# Substitutions in a minibinder against a pentapeptide repeat protein

An exposed β-strand poses a particular chemical problem: its backbone can offer hydrogen bonds, but a partner must displace water to make them while also accommodating the neighbouring side chains. The site studied here, on a pentapeptide repeat-containing protein from Streptosporangiales, combined such a strand with aromatic and aliphatic surfaces.

Target sequence: MQADGSVFDGCTYGLLKVEGGDWSYVGLAGADLRGSVFRGTRLREADLSGARLEGAELRRADLSGASLRGADLTRCDLRGSDLSTLDPLTVTLKNAIIDPFQATVVAGALGLDVRE

Starting 72-residue binder: MKIPLEYFLSNGDTLTVSAEPLDEDDDSDDAIYSVIVEITTKDGKKYPKEIFITNKELKRFLSDIILEASKN

Predicted structure:
């Protein structure tokens, strides 16, 4: 099935909510995903570069190998997601919500040596 | 997996897409999804269409819709 581009002329609002599922390798570079929800979703190797994810929710998502370079994650809820391949210097993280374990992962990505 | 994608169109209609796998345990690219694409007109009439496509085709379909809507 192929969407007719003229149907989307003047589209003013979209809301995407995904629970689980495999979205690995999807190409969403520069996509407007503000306020969208991906809970428990496999996003391995997805291209989210430059995506607008302000206020979105990426909870318990598998982001292994996903490109987030240039993405805006302002206020994004990331709790439970695998951030081990995230480069925090390439994304906007202002007010993003993370758990304490993820804080150690981000600190390690910045070159800090995290100890008890 | 449930995908409540909803877009409000300039003519006042609403586009809704939902998808469920036929086999909840199959998450491969070849897994088949029942996808319902529905237009709801501004006077409330509903025009659903059910299609069966692979997970790979569904991901492409959804990404295409999202990217097109992102252009406004």
């Amino acid at each position: 099935m192929q969407a007719d581009g003229s149907v989307f002329d003047g589209c003013t609002y979209g809301l995407l909510k995904v629970e689980g599922g495999d979205w690995s390798y999807v190409g969403l570079a520069g996509a407007d995903l503000r306020g969208s929800v991906f809970r428990g979703t496999r996003l391995r190797e997805a291209d989210l570069s430059g995506a607008r994810l302000e206020g979105a929710e990426l909870r318990r998502a598998d982001l292994s190998g996903a490109s987030l370079r240039g993405a805006d994650l302002t206020r994004c809820d990331l709790r439970g997601s695998d951030l081990s391949t995230l480069d925090p210097l390439t994304v906007t993280l202002k007010n993003a919500i993370i758990d304490p374990f993820q804080a150690t992962v981000v600190a390690g990505a910045l070159g800090l040596d995290v100890r008890e | 997996m449930k995908i409540p994608l909803e877009y409000f169109l300039s003519n006042g209609d609403t586009l809704t897409v939902s998808a469920e796998p036929l086999d909840e345990d199959d998450d491969s690219d070849d897994a088949i999804y029942s996808v319902i694409v529905e237009i709801t007109t501004k006077d409330g009439k509903k025009y659903p269409k059910e299609i069966f496509i692979t997970n790979k085709e569904l991901k492409r379909f959804l990404s295409d819709i999202i990217l097109e809507a992102s252009k406004n």

All structures were computed, and every change in binding was a prediction that no measurement confirmed.

In the starting model, the binder's first strand lay along the target's strand, and its helix rested against target Phe8, Trp23, Leu28 and Ala31. Each variant was made from the best design so far and compared with it, and its substitutions were carried forward only if it came out ahead. Below, residues belong to the binder unless marked as the target's.

## Phe8 to Glu and Leu67 to Lys

Changing Phe8 to Glu and Leu67 to Lys put this variant behind the starting design in the prediction. Phe8, in the first strand, had only grazed target Cys11 and Tyr13, while helical Leu67 had lain against target Leu28 and Ala31. A charge may suit that nonpolar patch poorly, but the variant could not be placed reliably.

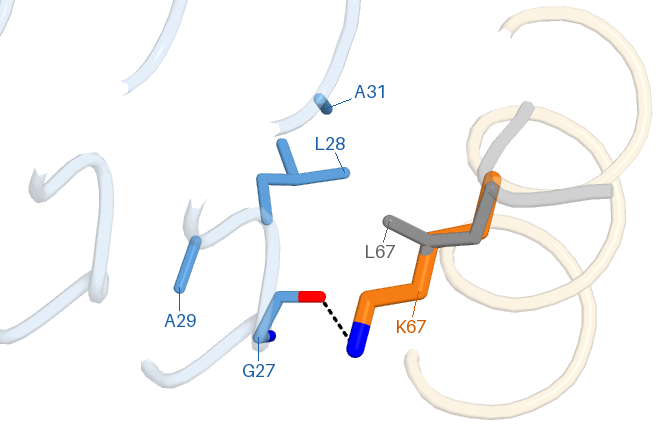
Leu67 to Lys near target Leu28 and Ala31, with the old side chain gray, the new one orange and target residues blue. In every panel, a dashed line is a polar contact in that particular model; the description keeps to bonds found in a majority of the models.

## Leu5 to Phe and Phe8 to Tyr

The variant with Leu5 to Phe and Phe8 to Tyr underperformed in silico. Leu5 had made an aliphatic contact from the first strand to target Leu16. Both replacements added bulk, but no dependable arrangement emerged to show whether that mattered.

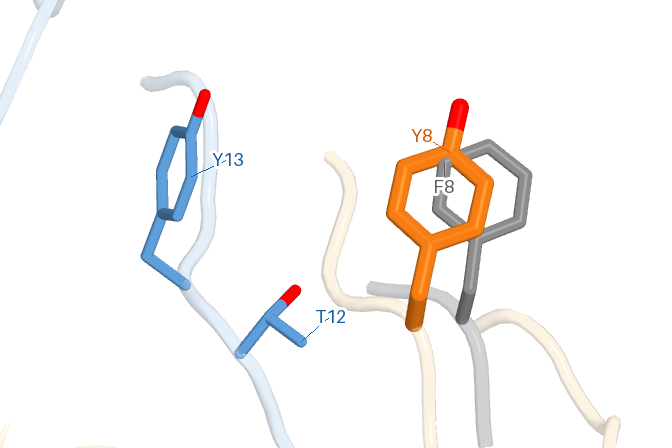
Phe8 to Tyr beside target Thr12 and Tyr13.

## Glu6 to Lys and Lys59 to Arg

Glu6 to Lys, combined with Lys59 to Arg, came out behind in the prediction. Glu6 had paired with target Leu15 through the backbone. Helical Lys59 had lain across target Trp23 and Val26 and hydrogen-bonded to the target's Ser24 backbone. The new contacts were too uncertain to interpret.

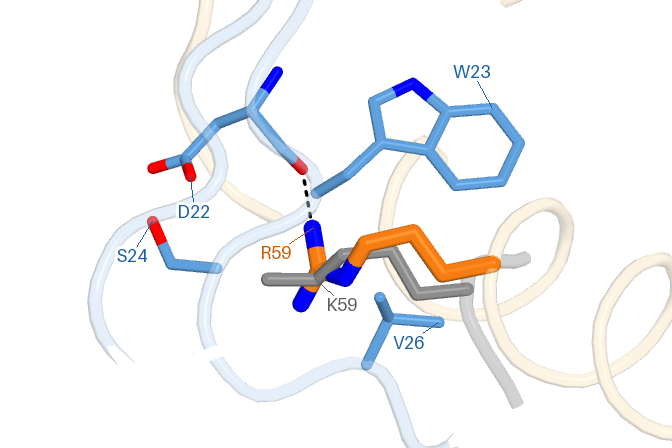
Lys59 to Arg near target Trp23, Ser24 and Val26.

## Ser10 to Val and Leu67 to Phe

With Ser10 changed to Val and Leu67 to Phe, the binder underperformed in silico. Ser10, in a loop, had hydrogen-bonded to the backbone of target Asp9. Valine lacks a hydroxyl, and phenylalanine needs more room than leucine, but with the variant's placement unresolved, neither explanation could be checked.

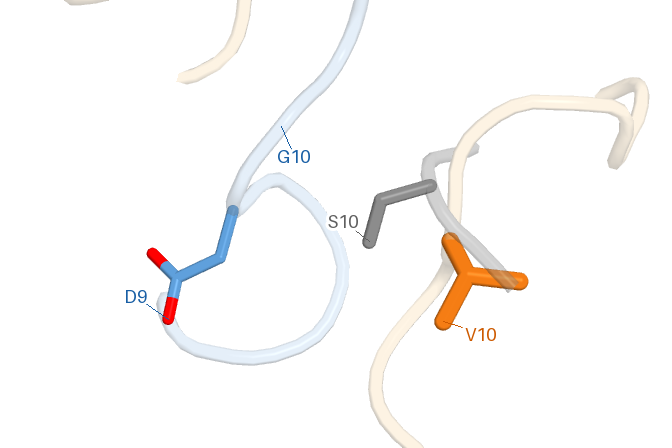
Ser10 to Val near target Asp9 and Gly10, with the variant laid onto the earlier design's pose.

## Ile65 to Tyr and Glu68 to Thr

The helix substitutions Ile65 to Tyr and Glu68 to Thr left the design behind in the prediction. Both original side chains had touched target Phe8. Enlarging one and shortening the other may have spoiled the fit around that ring, although no trustworthy model of the complex resulted.

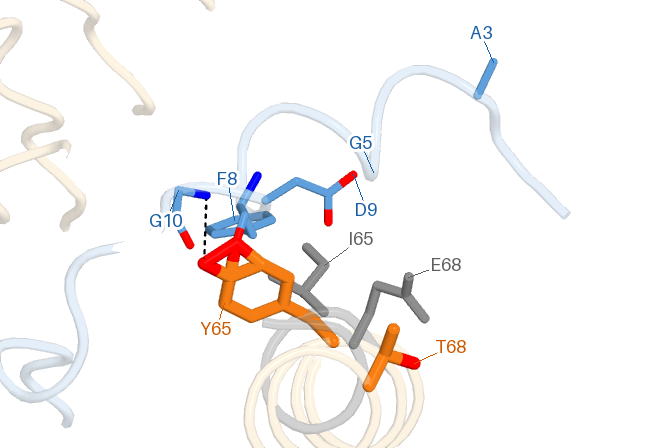
Ile65 to Tyr and Glu68 to Thr around target Gly5 and Phe8.

## Lys59 to Arg and Leu67 to Ile

Lys59 to Arg with Leu67 to Ile underperformed in silico, so the starting design remained the best so far. These substitutions preserved the charge beside target Trp23 and the nonpolar character beside target Leu28. Side-chain shape may therefore have mattered, but the binding geometry was again uncertain.

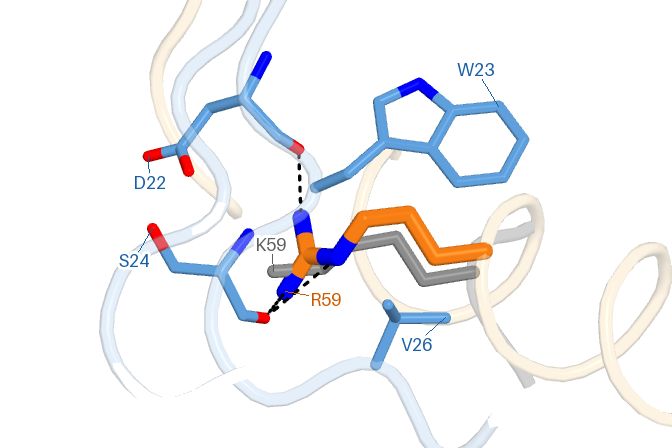
Lys59 to Arg beside target Asp22, Trp23 and Ser24.

## Pro4 to Tyr and Phe8 to Thr

Replacing Pro4 with Tyr and Phe8 with Thr brought the variant out far ahead in the prediction, and it became the best design so far. Pro4 had merely rested against target Lys17, whereas Tyr4 formed a backbone hydrogen bond with it. Thr8 paired likewise with target Tyr13, which Phe8 had hardly reached, and Lys2 paired with target Glu19.

Proline lacks the amide hydrogen used in strand pairing, and β-branched threonine favors extended conformations. The two substitutions probably allowed a longer shared sheet, though their contributions were not separated.

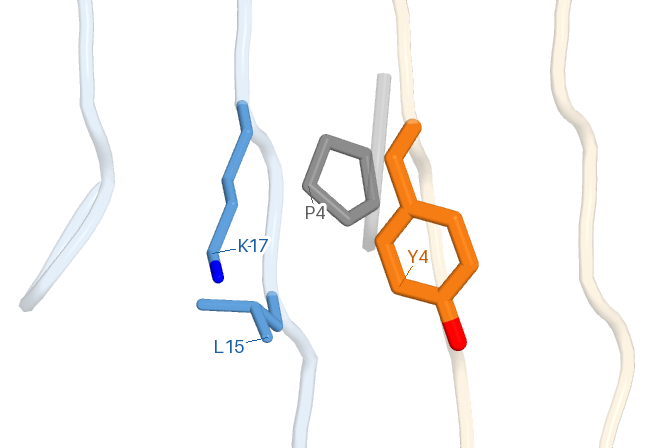
Pro4 to Tyr beside target Leu15 and Lys17.

## Met1 to Ser and Ile66 to Phe

Met1 to Ser together with Ile66 to Phe underperformed by a wide margin in silico. Met1 had covered target Val18, Gly20, Gly21 and Trp23; serine instead hydrogen-bonded to nearby target backbone. In the helix, Phe66 exchanged isoleucine's contact with target Leu28 for target Gly14, Leu15, Leu16 and Leu33. Lost nonpolar cover or an oversized ring could each have been responsible.

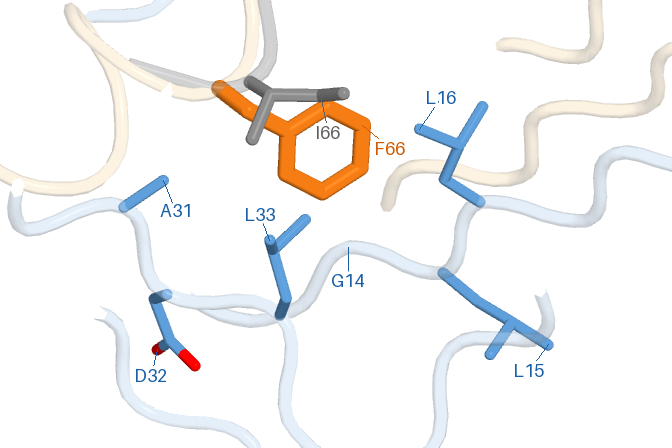
Ile66 to Phe near target Leu16 and Leu33, with the old binder laid onto the new pose.

## Thr8 to Glu and Ser18 to Glu

The variant carrying Thr8 to Glu and Ser18 to Glu came out level in the prediction and was not kept. Glu8 lost the backbone bond to target Tyr13 and only brushed target Cys11 and Thr12. Position 18, in the second strand, made no lasting contact with either side chain. The Tyr13 bond thus seemed dispensable here, unless Glu18 compensated indirectly.

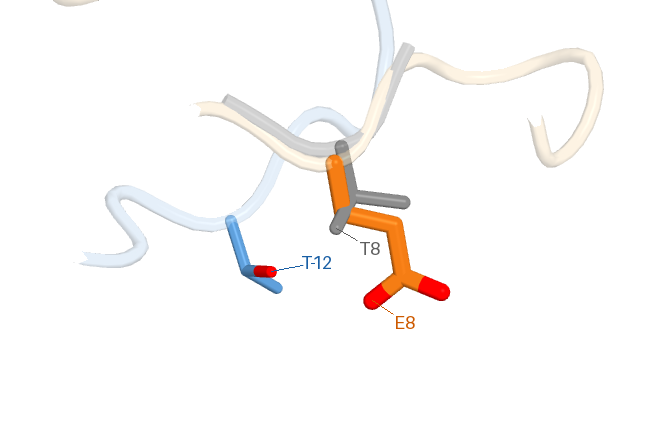
Thr8 to Glu beside target Thr12, with the old binder laid onto the new pose.

## Leu5 to Phe and Glu6 to Pro

Leu5 to Phe and Glu6 to Pro sent the binder far behind in the prediction. Phe5 retained target Leu16 and also reached target Tyr13. Pro6 lost the backbone pairing with target Leu15 and bonded to target Gly14 instead. Removing an amide hydrogen mid-strand plausibly disrupted the sheet, though Phe5 may have contributed.

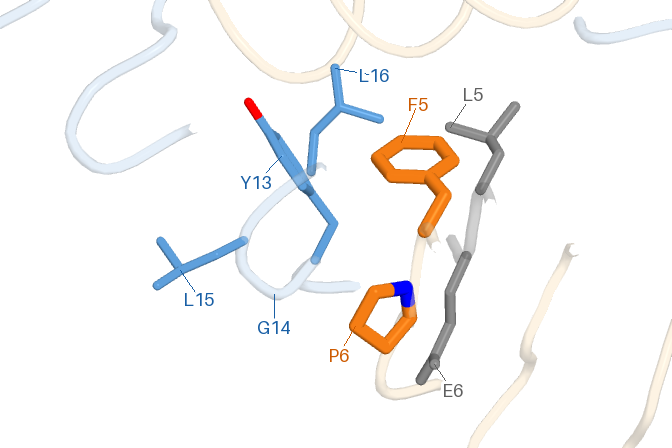
Leu5 to Phe and Glu6 to Pro along target Tyr13 to Leu16.

## Ser18 to Glu and Ser28 to Gly

With Ser18 to Glu and Ser28 to Gly, the variant greatly outperformed the best design so far in silico and replaced it. Glu18 stayed clear of the target, and Gly28, in a loop previously without stable contact at that position, only skimmed target Asp22. Elsewhere, Asp27 gained a salt bridge to target Arg42, Glu6 met target Tyr13, and Leu9 met target Phe8, while Met1 left target Val18, Gly20 and Gly21. Glycine's flexibility may have let Asp27 reach its partner, but neither substitution was tested alone.

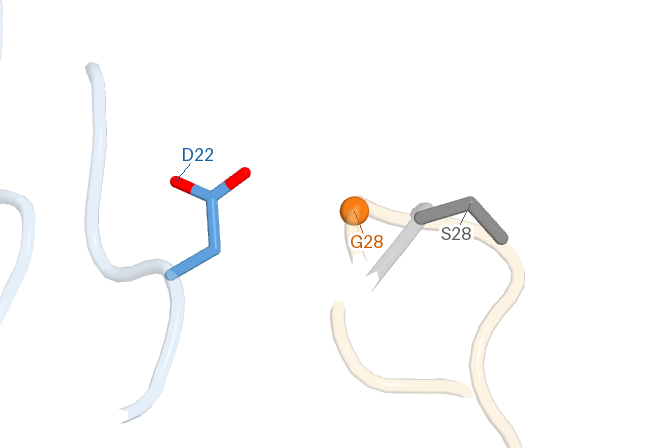
Ser28 to Gly near target Asp22, with the old binder laid onto the new pose.

## Ile3 to Trp and Lys59 to Tyr

Introducing Ile3 to Trp and Lys59 to Tyr left the variant far behind in the prediction. Both original residues had touched target Trp23, as did the new rings, but Tyr59 bonded to the backbone of target Asp22 rather than Ser24. The binder shifted, and Lys2 and Tyr4 lost their strand pairing. Crowding around the tryptophan may have pushed the strand out of register.

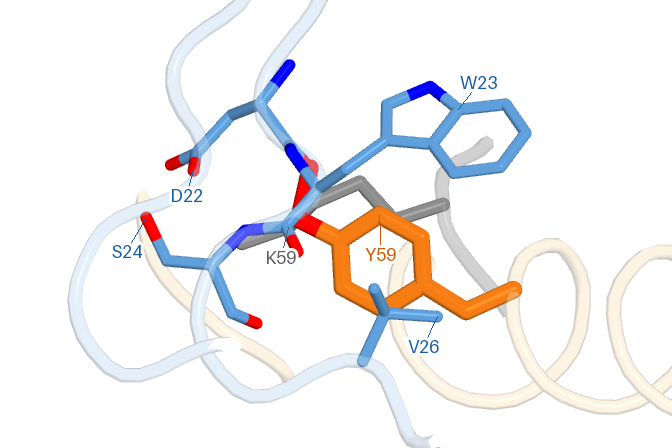
Lys59 to Tyr near target Asp22, Trp23 and Val26.

## Tyr7 to Phe and Asn55 to Leu

Tyr7 to Phe, paired with Asn55 to Leu, underperformed markedly in silico. In the first strand, Phe7 kept tyrosine's contact with target Gly14 and added target Phe8, Cys11 and Tyr13. In the helix, Leu55 could not reproduce asparagine's hydrogen bond to the backbone of target Asp22, and Ser10 lost its bond to target Asp9. The added packing apparently did not offset these polar losses.

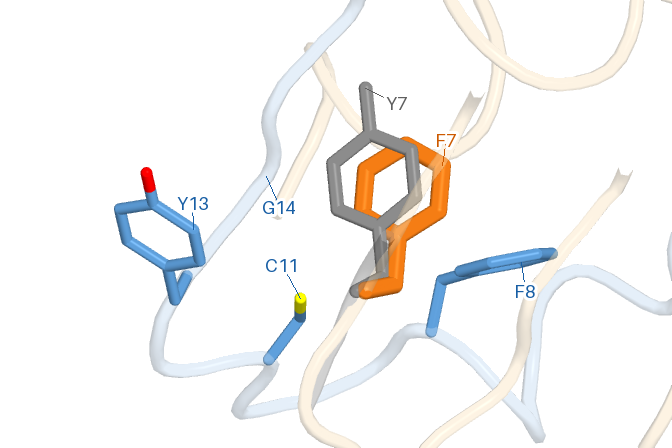
Tyr7 to Phe among target Phe8, Cys11, Tyr13 and Gly14.

## Ile65 to Thr and Ile66 to Met

The prediction placed Ile65 to Thr with Ile66 to Met far behind. The smaller, more polar Thr65 no longer held target Phe8, and Met66 moved from target Leu28 to target Leu16 and Leu33. Ile3 also lost target Trp23, suggesting that altered helix packing disturbed the strand too.

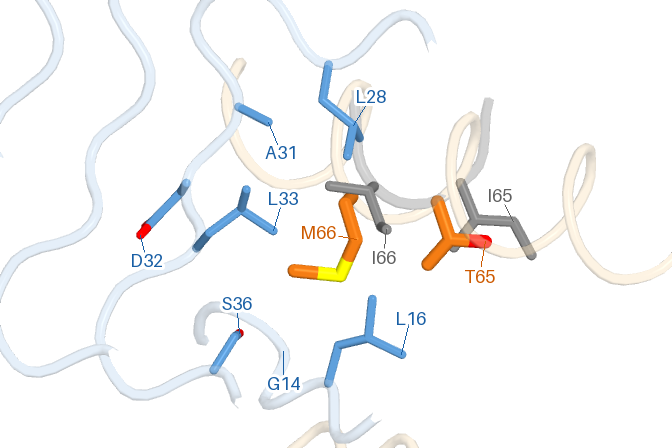
Ile65 to Thr and Ile66 to Met near target Leu16, Leu28 and Leu33.

## Asn55 to Leu and Ile66 to Thr

Combining Asn55 to Leu with Ile66 to Thr produced a variant that underperformed severely in silico. Leu55 lost its hold on target Asp22 altogether. Thr66 still touched target Leu28, but brought a hydroxyl to a nonpolar surface. Either change could have been costly.

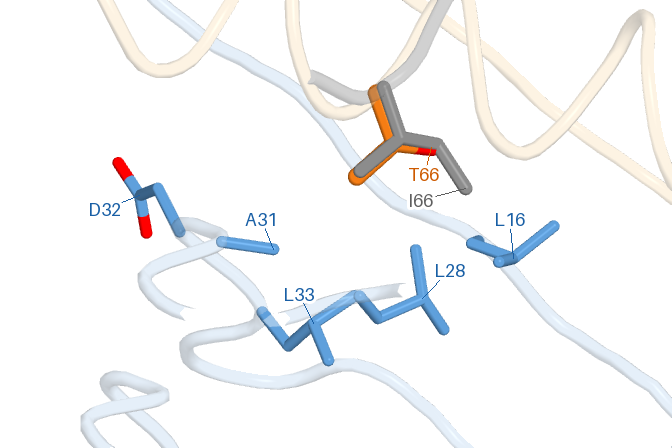
Ile66 to Thr near target Leu16, Leu28 and Ala31.

## Tyr4 to Arg and Leu67 to Glu

Tyr4 to Arg and Leu67 to Glu came out behind in the prediction. Arg4 preserved the backbone bond to target Lys17 but lost the ring's contact with target Leu15, and Glu67 abandoned target Leu28 and Ala31. Charged side chains appeared to be poor replacements on these hydrophobic surfaces.

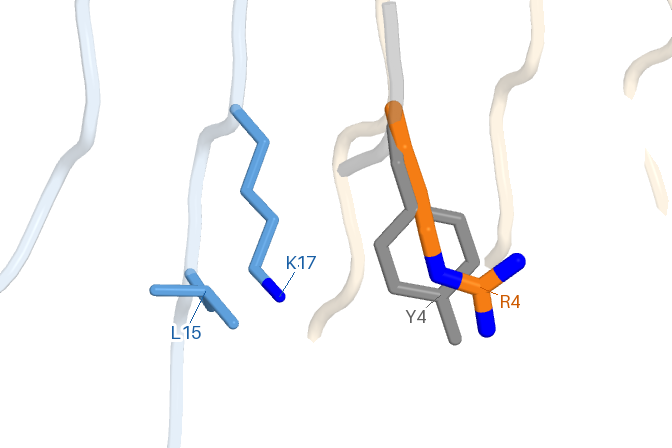
Tyr4 to Arg beside target Leu15 and Lys17.

## Asn55 to Trp and Leu62 to Val

The variant bearing Asn55 to Trp and Leu62 to Val fell far behind in the prediction. Trp55 kept a hydrogen bond to target Asp22 and added contact with target Trp23, which the shorter Val62 still reached from the helix. However, the Asp27 salt bridge disappeared. A bond at position 55 was evidently not sufficient, and the altered shape around target Trp23 may have mattered more.

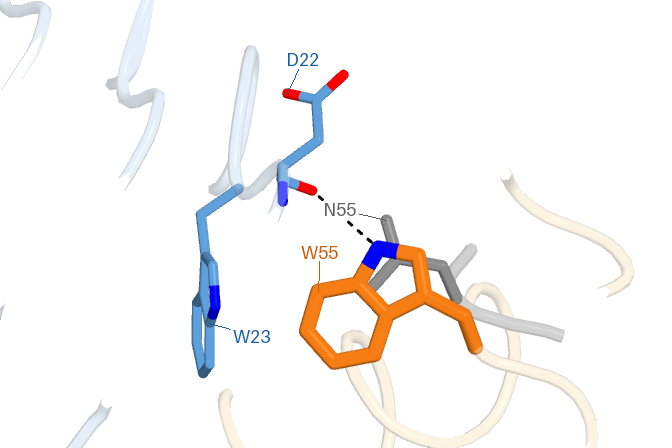
Asn55 to Trp against target Asp22 and Trp23.

## Tyr4 to Phe and Ser10 to Leu

Changing Tyr4 to Phe and Ser10 to Leu gave a binder that underperformed in silico. Phe4 preserved both of tyrosine's interactions. Leu10 traded the hydrogen bond to target Asp9 for contact with target Cys11, and Asn72 lost its bond to the backbone of target Phe8. This pointed to the loop substitution without isolating it.

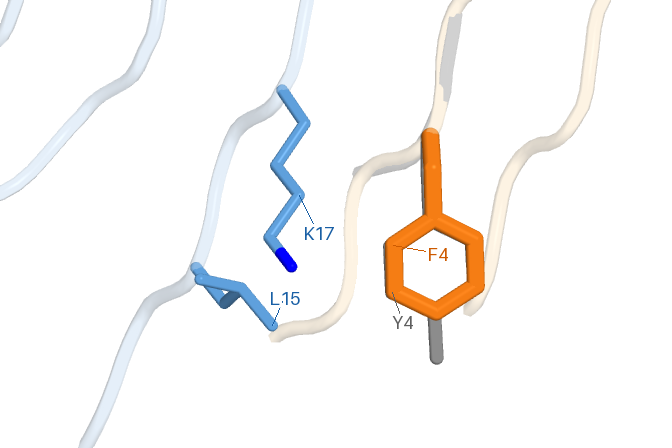
Tyr4 to Phe beside target Leu15 and Lys17.

## Asn55 to Arg and Glu68 to Asp

Asn55 to Arg with Glu68 to Asp came out far behind in the prediction. Arg55 touched target Asp22 without retaining the backbone hydrogen bond. The shorter Asp68 kept target Phe8 but exchanged contact with target Gly5 for a bond to target Ser6. The Asp27 salt bridge was also lost, which may have added to the decline.

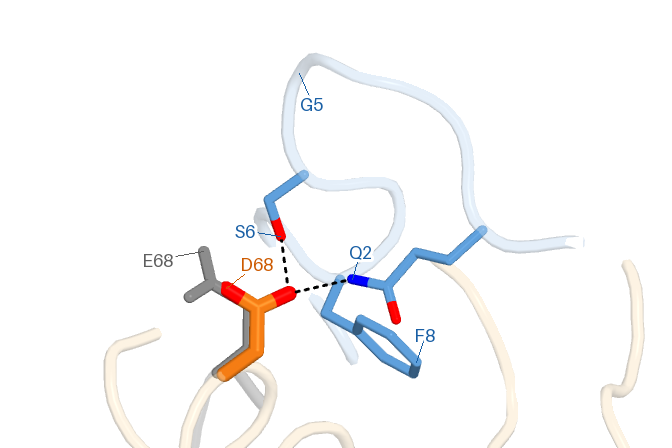
Glu68 to Asp near target Gly5, Ser6 and Phe8.

## The final design

The best design overall carried Pro4 to Tyr, Phe8 to Thr, Ser18 to Glu and Ser28 to Gly. It far outperformed the starting design in silico, and its interface was modelled with confidence.

Final sequence: MKIYLEYTLSNGDTLTVEAEPLDEDDDGDDAIYSVIVEITTKDGKKYPKEIFITNKELKRFLSDIILEASKN

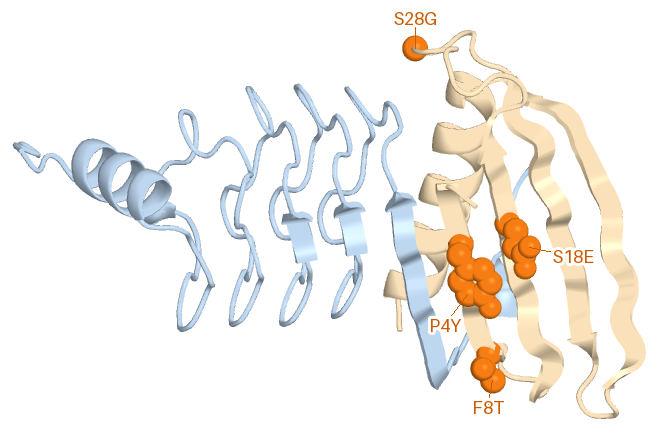
The final complex, with the target pale blue, the binder pale orange and side chains that differ from the start as orange spheres.

## What the predictions favor at this site

The predictions favored an unbroken binder strand, with positions 2, 4, 6 and 8 pairing to target Glu19, Lys17, Leu15 and Thr12/Tyr13. They favored an aromatic residue at position 4 over target Leu15 and no proline at 4 or 6, while position 8 accepted threonine or glutamate.

Aliphatic side chains carried much of the packing: Ile3 and Leu62 on target Trp23, Leu5 on target Leu16, Leu9 and Ile65 on target Phe8, and Ile66 and Leu67 on target Leu28. Around them, the preferred design kept Ser10, Asn55 and Lys59 as hydrogen-bonding partners for target backbone, Glu68 against target Gly5 and Phe8, and a glycine next to Asp27, which faced target Arg42.

Because substitutions came in pairs, these preferences remain inferences. The predictions argued against added bulk around target Trp23, charged or polar residues at helix positions 65 to 67, and trading peripheral hydrogen bonds for extra nonpolar contact.